# Swap by swap: a minibinder against FlbT

The starting design was a 65-residue minibinder set against a largely helical face of the flagellar biosynthesis repressor FlbT from Hyphomicrobiales. Every structure and binding effect here was computed, not measured.

Target sequence: MIISLKPKSKFYLNGAVVQVDRKVNVQLLNDAVFLLDIHVMQEADARTPLRQLYFVLQAALMDPKSAPAVHGLLASMLPALNSSFENAEVLAGLQVVAKQIGSERYFDAMKTIRGLFPIEDDILRPKSTESAEPIVTVSAA

Starting binder: MEEFGFSEEEIERLRRAKREGKSKEERIALFMELLKKNEPILYKHLKSFAFERGMREALEEIIDQ

Predicted complex (target, then binder):
């Protein structure tokens, strides 16, 4: 796998934080725990169901000894998520994620979830035209 | 439960809370206390949304096992 990095970009590699001082291409010749700084989610951003799924997977990536605990949690989270969404693309993506988690492909699972974020945002976004009509409250005296 | 690294005594605390009819909120709080001790990195990732609807439902399922 080849990773293109801009000057001053940071990434995590097997627990180390690495920064490059110029544009470089880095080739991973074997498996490594790798995460670009821009893909590291912060706690403040874990505010939606799919972001929370991503954030739990990130914990397993950052601390591999936690993988059994994370898998125990995911066994309950994934069915709850499948029940929470009706969008076919999200549901298909969650099936891919479940297979990737079962194969311990956490990087791939996190990448798949990131691809679902725009769809989740569209589902959760209040639209001004759709929310402009008042919800009738039947508190007429 | 063993996947979370809890001791036999800690697991019994969770089971006793269930048998004694403690609320789900109390039992989730106990689970999170045990997680803080045994899986501190995972705990830090969960603590801010443990009681939010989706995560709460997942944790409720776990503590009912």
């Amino acid at each position: 796998m080849i990773i293109s990095l801009k000057p001053k970009s940071k990434f995590y590699l097997n627990g180390a934080v690495v920064q490059v001082d110029r544009k470089v291409n880095v080739q991973l010749l074997n498996d490594a725990v790798f995460l670009l700084d821009i893909h590291v989610m912060q706690e403040a951003d874990a505010r939606t169901p799919l972001r929370q799924l991503y954030f739990v997977l990130q914990a397993a990536l950052m601390d591999p000894k936690s993988a059994p605990a994370v898998h125990g949690l995911l066994a309950s989270m994934l069915p709850a998520l499948n029940s929470s969404f009706e969008n076919a693309e999200v549901l298909a993506g969650l099936q891919v994620v479940a297979k990737q988690i079962g194969s311990e492909r956490y990087f791939d699972a996190m990448k798949t979830i990131r691809g679902l974020f725009p769809i989740e945002d569209d589902i959760l976004r209040p639209k001004s035209t759709e929310s402009a009509e008042p919800i009738v409250t039947v508190s007429a005296a | 439960m063993e996947e979370f690294g809890f001791s036999e005594e800690e697991i019994e605390r969770l089971r006793r809370a269930k048998r004694e009819g403690k609320s789900k909120e109390e039992r989730i709080a106990l689970f999170m206390e045990l997680l803080k001790k045994n899986e501190p990195i995972l705990y830090k990732h969960l603590k801010s949304f443990a009681f939010e609807r989706g995560m709460r439902e997942a944790l409720e399922e776990i503590i009912d096992q």

Binder helix 3 laid Ile41, Leu42, His45 and Leu46 across target Phe55, Ala59, Asp63, Ala69, Val70 and Leu73. Helix 4 brought Met55, Ala58, Glu61 and Ile62 against target Leu73, Ser76 and Met77. The connecting loop reached target Glu43, Arg47 and Gln52, while binder Glu3 and Phe4 rested around target Pro68, Ala69 and Gly72. Each step was made from, and compared with, the parent, meaning the best design so far.

## Step 1: glutamate 3 to valine, alanine 58 to tyrosine

Against FlbT, these swaps made for a worse predicted binder. In the parent, Glu3 had shared a backbone hydrogen bond with target Ala69, and Ala58 had sat against target Ser76 and Met77. The variant could not be placed reliably, so crowding by the much larger tyrosine was only a possibility.

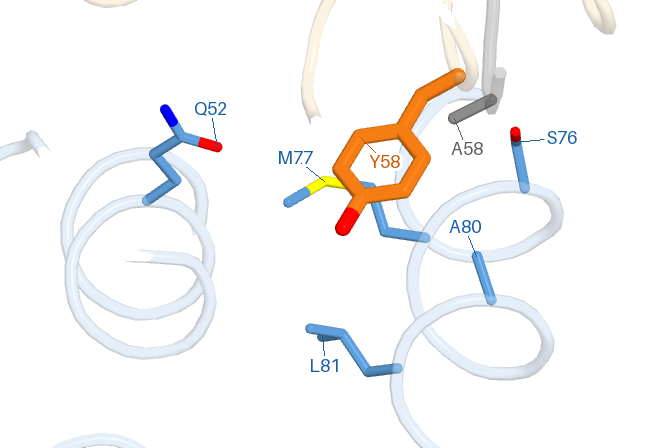
Binder alanine 58 to tyrosine near target Ser76, Met77 and Ala80, with the old side chain gray, the new one orange and target residues blue. Here and below, any dashes link polar atoms that lie close in one sampled model; some don't hold up in repeat predictions, and the text doesn't count them.

## Step 2: glutamate 3 to phenylalanine, glutamate 52 to asparagine

With this pair on the binder, predicted binding fell far below the parent's. Binder Glu52 had formed a salt bridge with target Arg47 and a hydrogen bond with target Gln52. Neutral asparagine could not supply that charge, but no dependable pose emerged, and the new ring at position 3 may also have contributed.

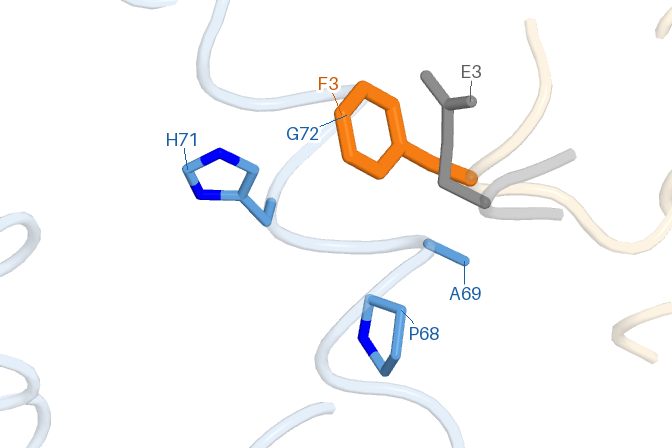
Binder glutamate 3 to phenylalanine beside target Pro68, Ala69, His71 and Gly72.

## Step 3: phenylalanine 4 to serine, glutamate 39 to isoleucine, lysine 47 to glutamine

This trio amounted to a large downgrade in modelled binding. Binder Phe4 had covered target Ala69 and Gly72, Glu39 had hydrogen-bonded to target Ser66, and Lys47 had grazed target Glu43. Serine plausibly offered too little nonpolar surface, although the variant's placement was too uncertain to tell.

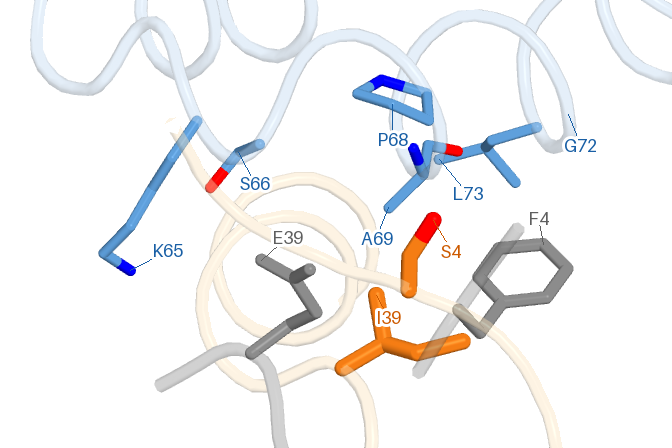
Binder glutamate 39 to isoleucine and phenylalanine 4 to serine, laid onto the parent's pose near target Ser66, Ala69 and Gly72.

## Step 4: glutamate 3 to aspartate, glutamate 39 to isoleucine, glutamate 61 to isoleucine

These swaps made for a much poorer predicted binder. The parent's Glu3 had lain against target Pro68 and Gly72, Glu39 against target Ser66 and Ala69, and Glu61 against target Ser76. Isoleucine side chains could not hydrogen-bond to either serine, but without a trustworthy pose the cause stayed open.

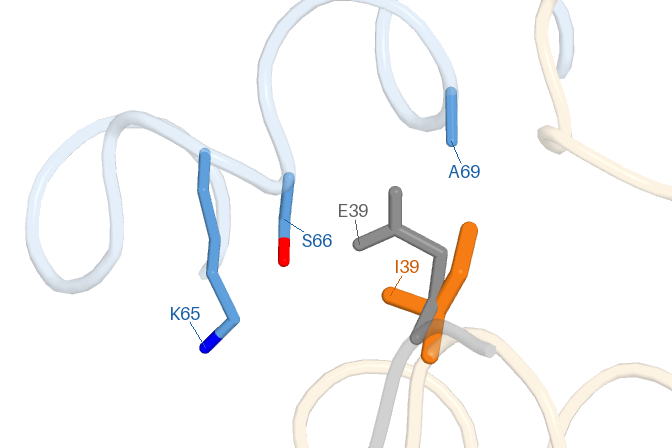
Binder glutamate 39 to isoleucine beside target Lys65, Ser66 and Ala69.

## Step 5: glutamate 3 to leucine, phenylalanine 49 to tyrosine

Computed binding went sharply down from the parent with this pair. Binder Phe49 had nestled among target Ala46, Gln52 and Phe55. Tyrosine added a hydroxyl that may have lacked room or a partner. The complex was poorly defined, however, and leucine could equally have been responsible.

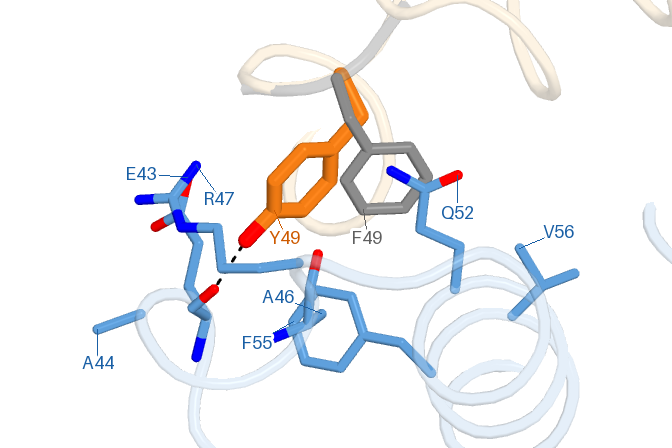
Binder phenylalanine 49 to tyrosine among target Ala46, Gln52, Phe55 and Val56.

## Step 6: asparagine 38 to histidine, glutamate 61 to serine

This pair counted as an upgrade to predicted binding, and both swaps were carried forward. Binder position 38 had no consistent target contact before or after. Ser61 only brushed target Ser76, where glutamate had rested more fully. The contacts did not explain the gain.

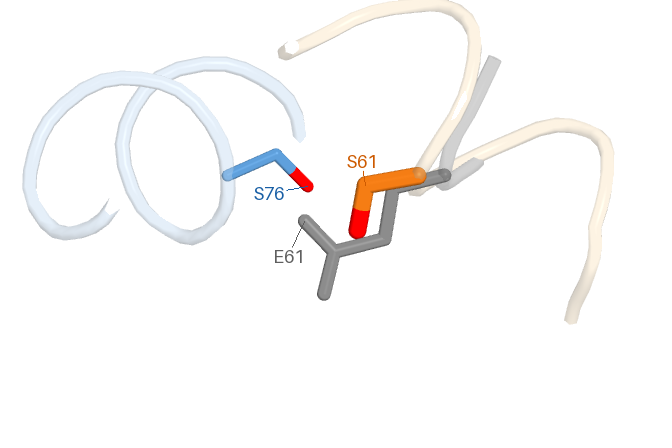
Binder glutamate 61 to serine beside target Ser76.

## Step 7: glutamate 3 to tryptophan, phenylalanine 49 to alanine, glutamate 57 to aspartate

Against the target, these swaps gave a far worse predicted binder than the new parent. Binder Trp3 kept the backbone hydrogen bond to target Ala69 and reached target His71, while Asp57 stayed peripheral. Ala49 gave up the ring's packing against target Gln52, Phe55 and Val56. Target Gln52 also lost its hydrogen bond to binder Glu52, though it gained contact with binder Met55. These loop losses may have gone uncompensated.

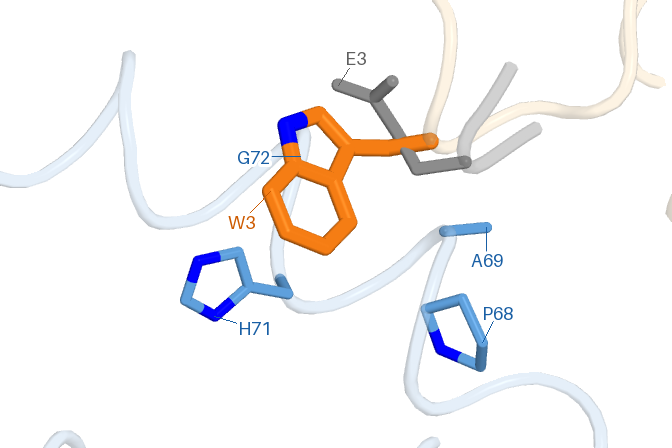
Binder glutamate 3 to tryptophan beside target Pro68, Ala69, His71 and Gly72.

## Step 8: leucine 42 to tyrosine, serine 48 to glutamine, alanine 58 to leucine

With these three on the binder, expected binding dropped steeply. The parent's Leu42 had fitted against target Ala69 and Val70, Ser48 had hydrogen-bonded to target Glu43, and Ala58 had met target Ser76 and Met77. Every swap added bulk at an existing contact, suggesting crowding, but there was no reliable pose to confirm it.

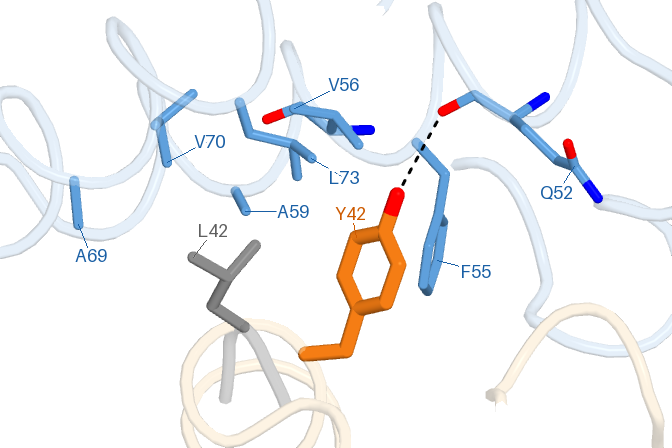
Binder leucine 42 to tyrosine near target Ala59, Ala69, Val70 and Leu73.

## Step 9: glutamate 39 to lysine, isoleucine 41 to valine, phenylalanine 49 to isoleucine

This set was a downgrade to modelled binding. Binder Lys39 stayed against target Ser66 without the hydrogen bond, and Ile49 fell short of target Val56. Binder Glu52 likewise touched target Gln52 but no longer hydrogen-bonded to it. Val41 added target Ala59 and Met62 to its Asp63 contact, apparently too little to compensate.

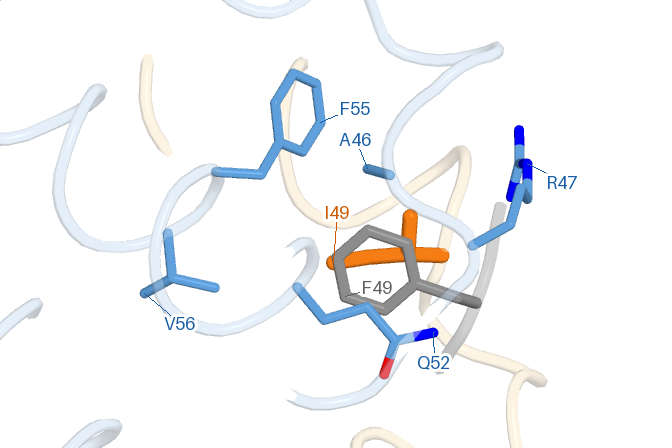
Binder phenylalanine 49 to isoleucine near target Gln52, Phe55 and Val56.

## Step 10: glutamate 3 to tyrosine, leucine 46 to phenylalanine, glutamate 52 to phenylalanine

The three aromatic swaps made for a much weaker predicted binder, with no convincing placement. Binder Leu46 had met target Leu73, where a rigid ring might have fitted less easily. Phe52 could not reproduce glutamate's side-chain hydrogen bonding toward target Gln52. Neither effect could be separated from that of Tyr3.

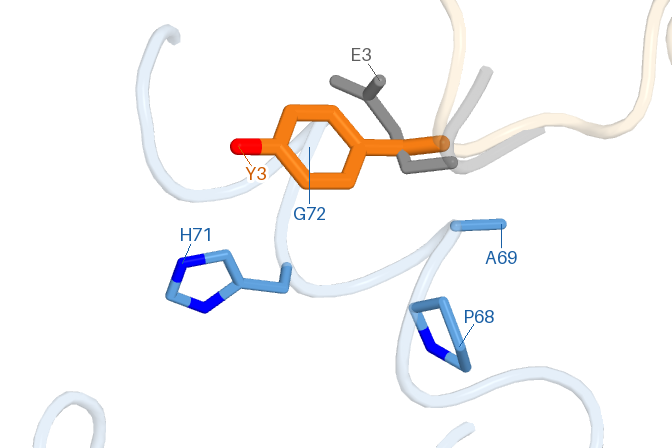
Binder glutamate 3 to tyrosine beside target Pro68, Ala69, His71 and Gly72.

## Step 11: lysine 47 to aspartate, leucine 59 to histidine

Predicted binding was far down on the parent with this pair, and the pose was unresolved. Binder Lys47 and Leu59 had only skimmed target Glu43 and Leu73, respectively. Aspartate may have repelled Glu43, or the more polar histidine may have disturbed the binder's own packing.

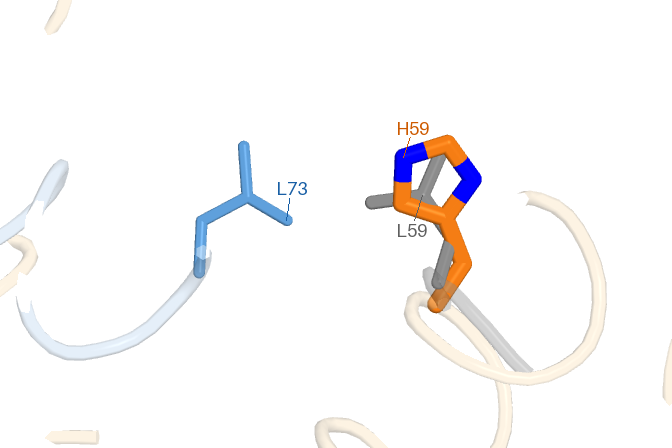
Binder leucine 59 to histidine beside target Leu73.

## Step 12: glutamate 39 to glutamine, phenylalanine 51 to asparagine

Together these were an upgrade in computed binding, and the variant became the parent. Binder Gln39 kept contact with target Ala69 but let go of target Ser66, hydrogen bond included. Position 51 made no lasting target contact either way. Removing a negative charge may have helped, since Glu39 had sat near target Asp63 in the starting design, but neither swap was tested alone.

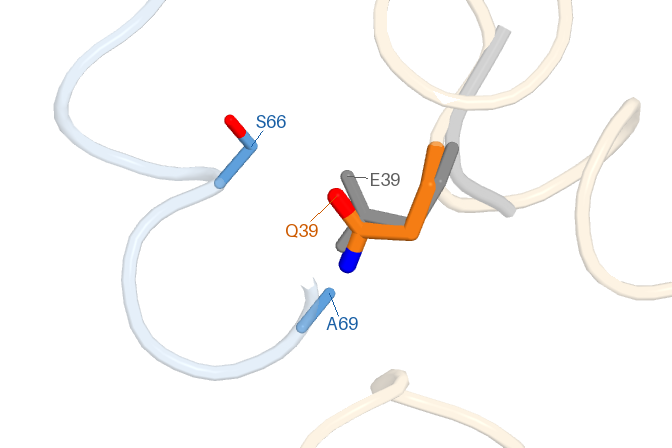
Binder glutamate 39 to glutamine beside target Ser66 and Ala69.

## Step 13: serine 48 to phenylalanine, isoleucine 62 to threonine

Against FlbT, this pair made for a worse modelled binder. Binder Phe48 still touched target Glu43 but lost serine's hydrogen bond to it. Thr62 gained a hydrogen bond to target Ser76 while surrendering isoleucine's packing against target Leu73 and Ser76. Either loss could have outweighed the new bond.

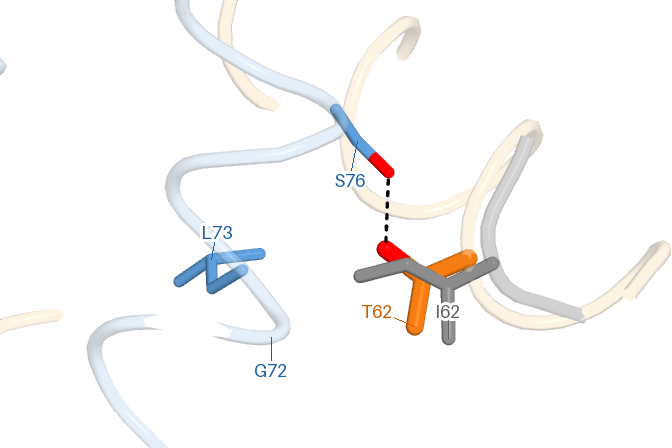
Binder isoleucine 62 to threonine near target Gly72, Leu73 and Ser76.

## Step 14: alanine 58 to tyrosine, isoleucine 62 to valine

These swaps sent predicted binding far below the parent's. Binder Tyr58 met target Met77 and Ala80, and Val62 kept target Leu73, but both left target Ser76. Binder Phe49 also lost target Val56, and binder Met55 lost target Met77. The bulky tyrosine may have wedged helix 4 outward, a reading consistent with step 1.

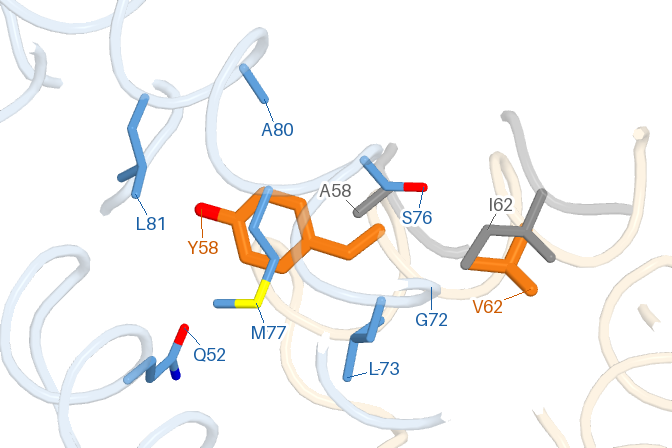
Binder alanine 58 to tyrosine and isoleucine 62 to valine near target Leu73, Ser76, Met77 and Ala80.

## Step 15: isoleucine 41 to glutamate, leucine 46 to alanine

This pair was a severe downgrade to expected binding and left no credible pose. Binder Ile41 had rested on target Ala59 and Asp63, so glutamate probably brought like charges together. Leu46 had lightly touched target Val56 and Leu73, and trimming it may have opened a cavity.

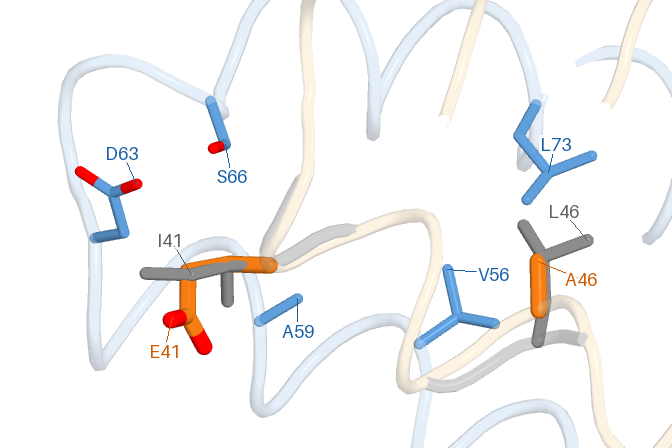
Binder isoleucine 41 to glutamate and leucine 46 to alanine near target Val56, Ala59, Asp63 and Leu73.

## Step 16: leucine 34 to isoleucine, glutamine 39 to leucine, isoleucine 41 to glutamate

These swaps made for a poorer predicted binder, which sat differently on FlbT. Binder Leu39 met target Val56, Ala59 and Leu73 instead of Ala69. Glu41 lost target Ala59 but remained against target Asp63, again suggesting an unfavorable pairing of acids. Position 34 stayed without a stable target contact.

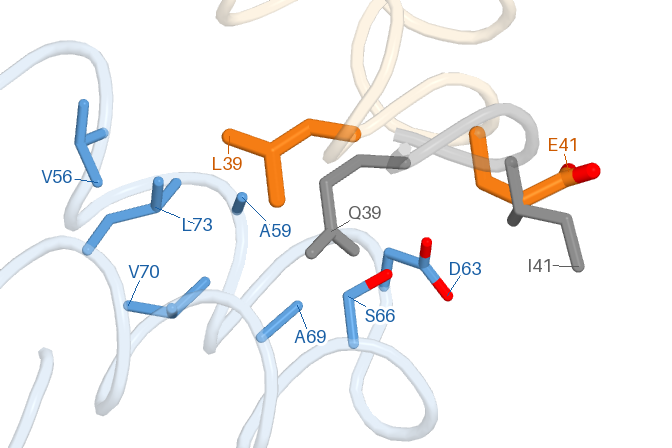
Binder glutamine 39 to leucine and isoleucine 41 to glutamate near target Val56, Ala59, Asp63 and Leu73, with the parent laid onto the new pose.

## Step 17: isoleucine 41 to threonine, phenylalanine 49 to serine, glycine 54 to glutamate

With this trio, predicted binding rose above the parent's, and all three were kept. Binder Thr41 retained target Ala59 and Asp63 and added a hydrogen bond to the aspartate. Where glycine had hardly reached the target, Glu54 lay against target Pro49, Ala80, Leu81 and Ser84, hydrogen-bonding to Ser84. Binder Met55 gained target Leu73, and binder Glu57 gained target Ala80.

Binder Ser49 kept only target Gln52, with which binder Glu52 exchanged its hydrogen bond for simple contact. The gains at Thr41 and along helix 4 plausibly outweighed the missing ring, though no swap was isolated.

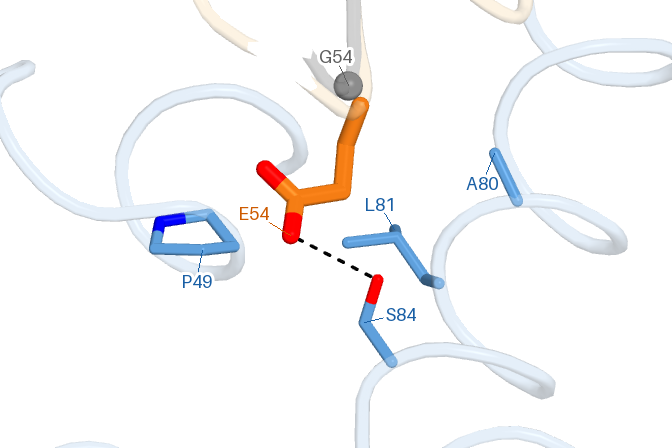
Binder glycine 54 to glutamate among target Pro49, Ala80, Leu81 and Ser84.

## The resulting design

The step 17 variant was the best overall, with a confidently modelled interface and far better predicted binding than the start. It carried His38 and Ser61 from step 6, Gln39 and Asn51 from step 12, and Thr41, Ser49 and Glu54 from step 17.

Final binder: MEEFGFSEEEIERLRRAKREGKSKEERIALFMELLKKHQPTLYKHLKSSANEREMREALESIIDQ

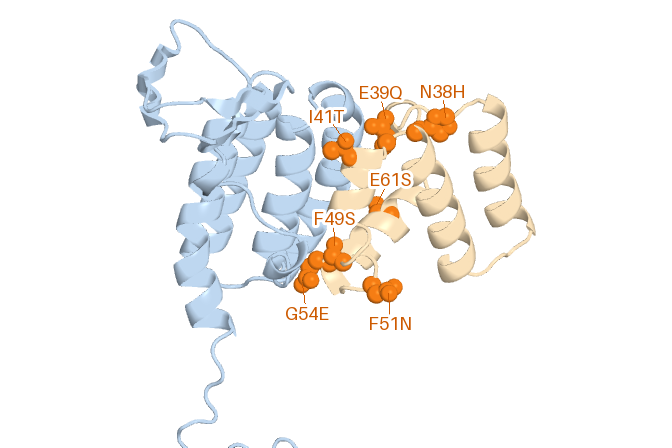
The whole final complex, with FlbT pale blue, the binder pale orange and side chains that differ from the start as orange spheres.

## What the predictions favored

The predictions favored a nonpolar center: binder Leu42 against target Ala69 and Val70, and binder Leu46, Met55 and Ile62 around target Leu73, with a small Ala58 facing target Ser76 and Met77. Binder His45, never varied, covered target Phe55 and Ala59 and hydrogen-bonded to target Gln58. Binder Glu3 and Phe4 held the edge near target Gly72, and every variant that changed them fared worse, always alongside other swaps.

Around that center, the favored side chains were polar: Thr41 for target Asp63, Ser48 for target Glu43, Glu54 for target Ser84, and a neutral Gln39 by target Ala69. A ring at binder position 49 was dispensable in the final combination. Since all swaps came in groups, the cautions remained inferences, but the predictions argued against an acid at binder position 41, bulk at 48 or 58, aromatic rings at 42 or 46, and a shorter side chain at 62.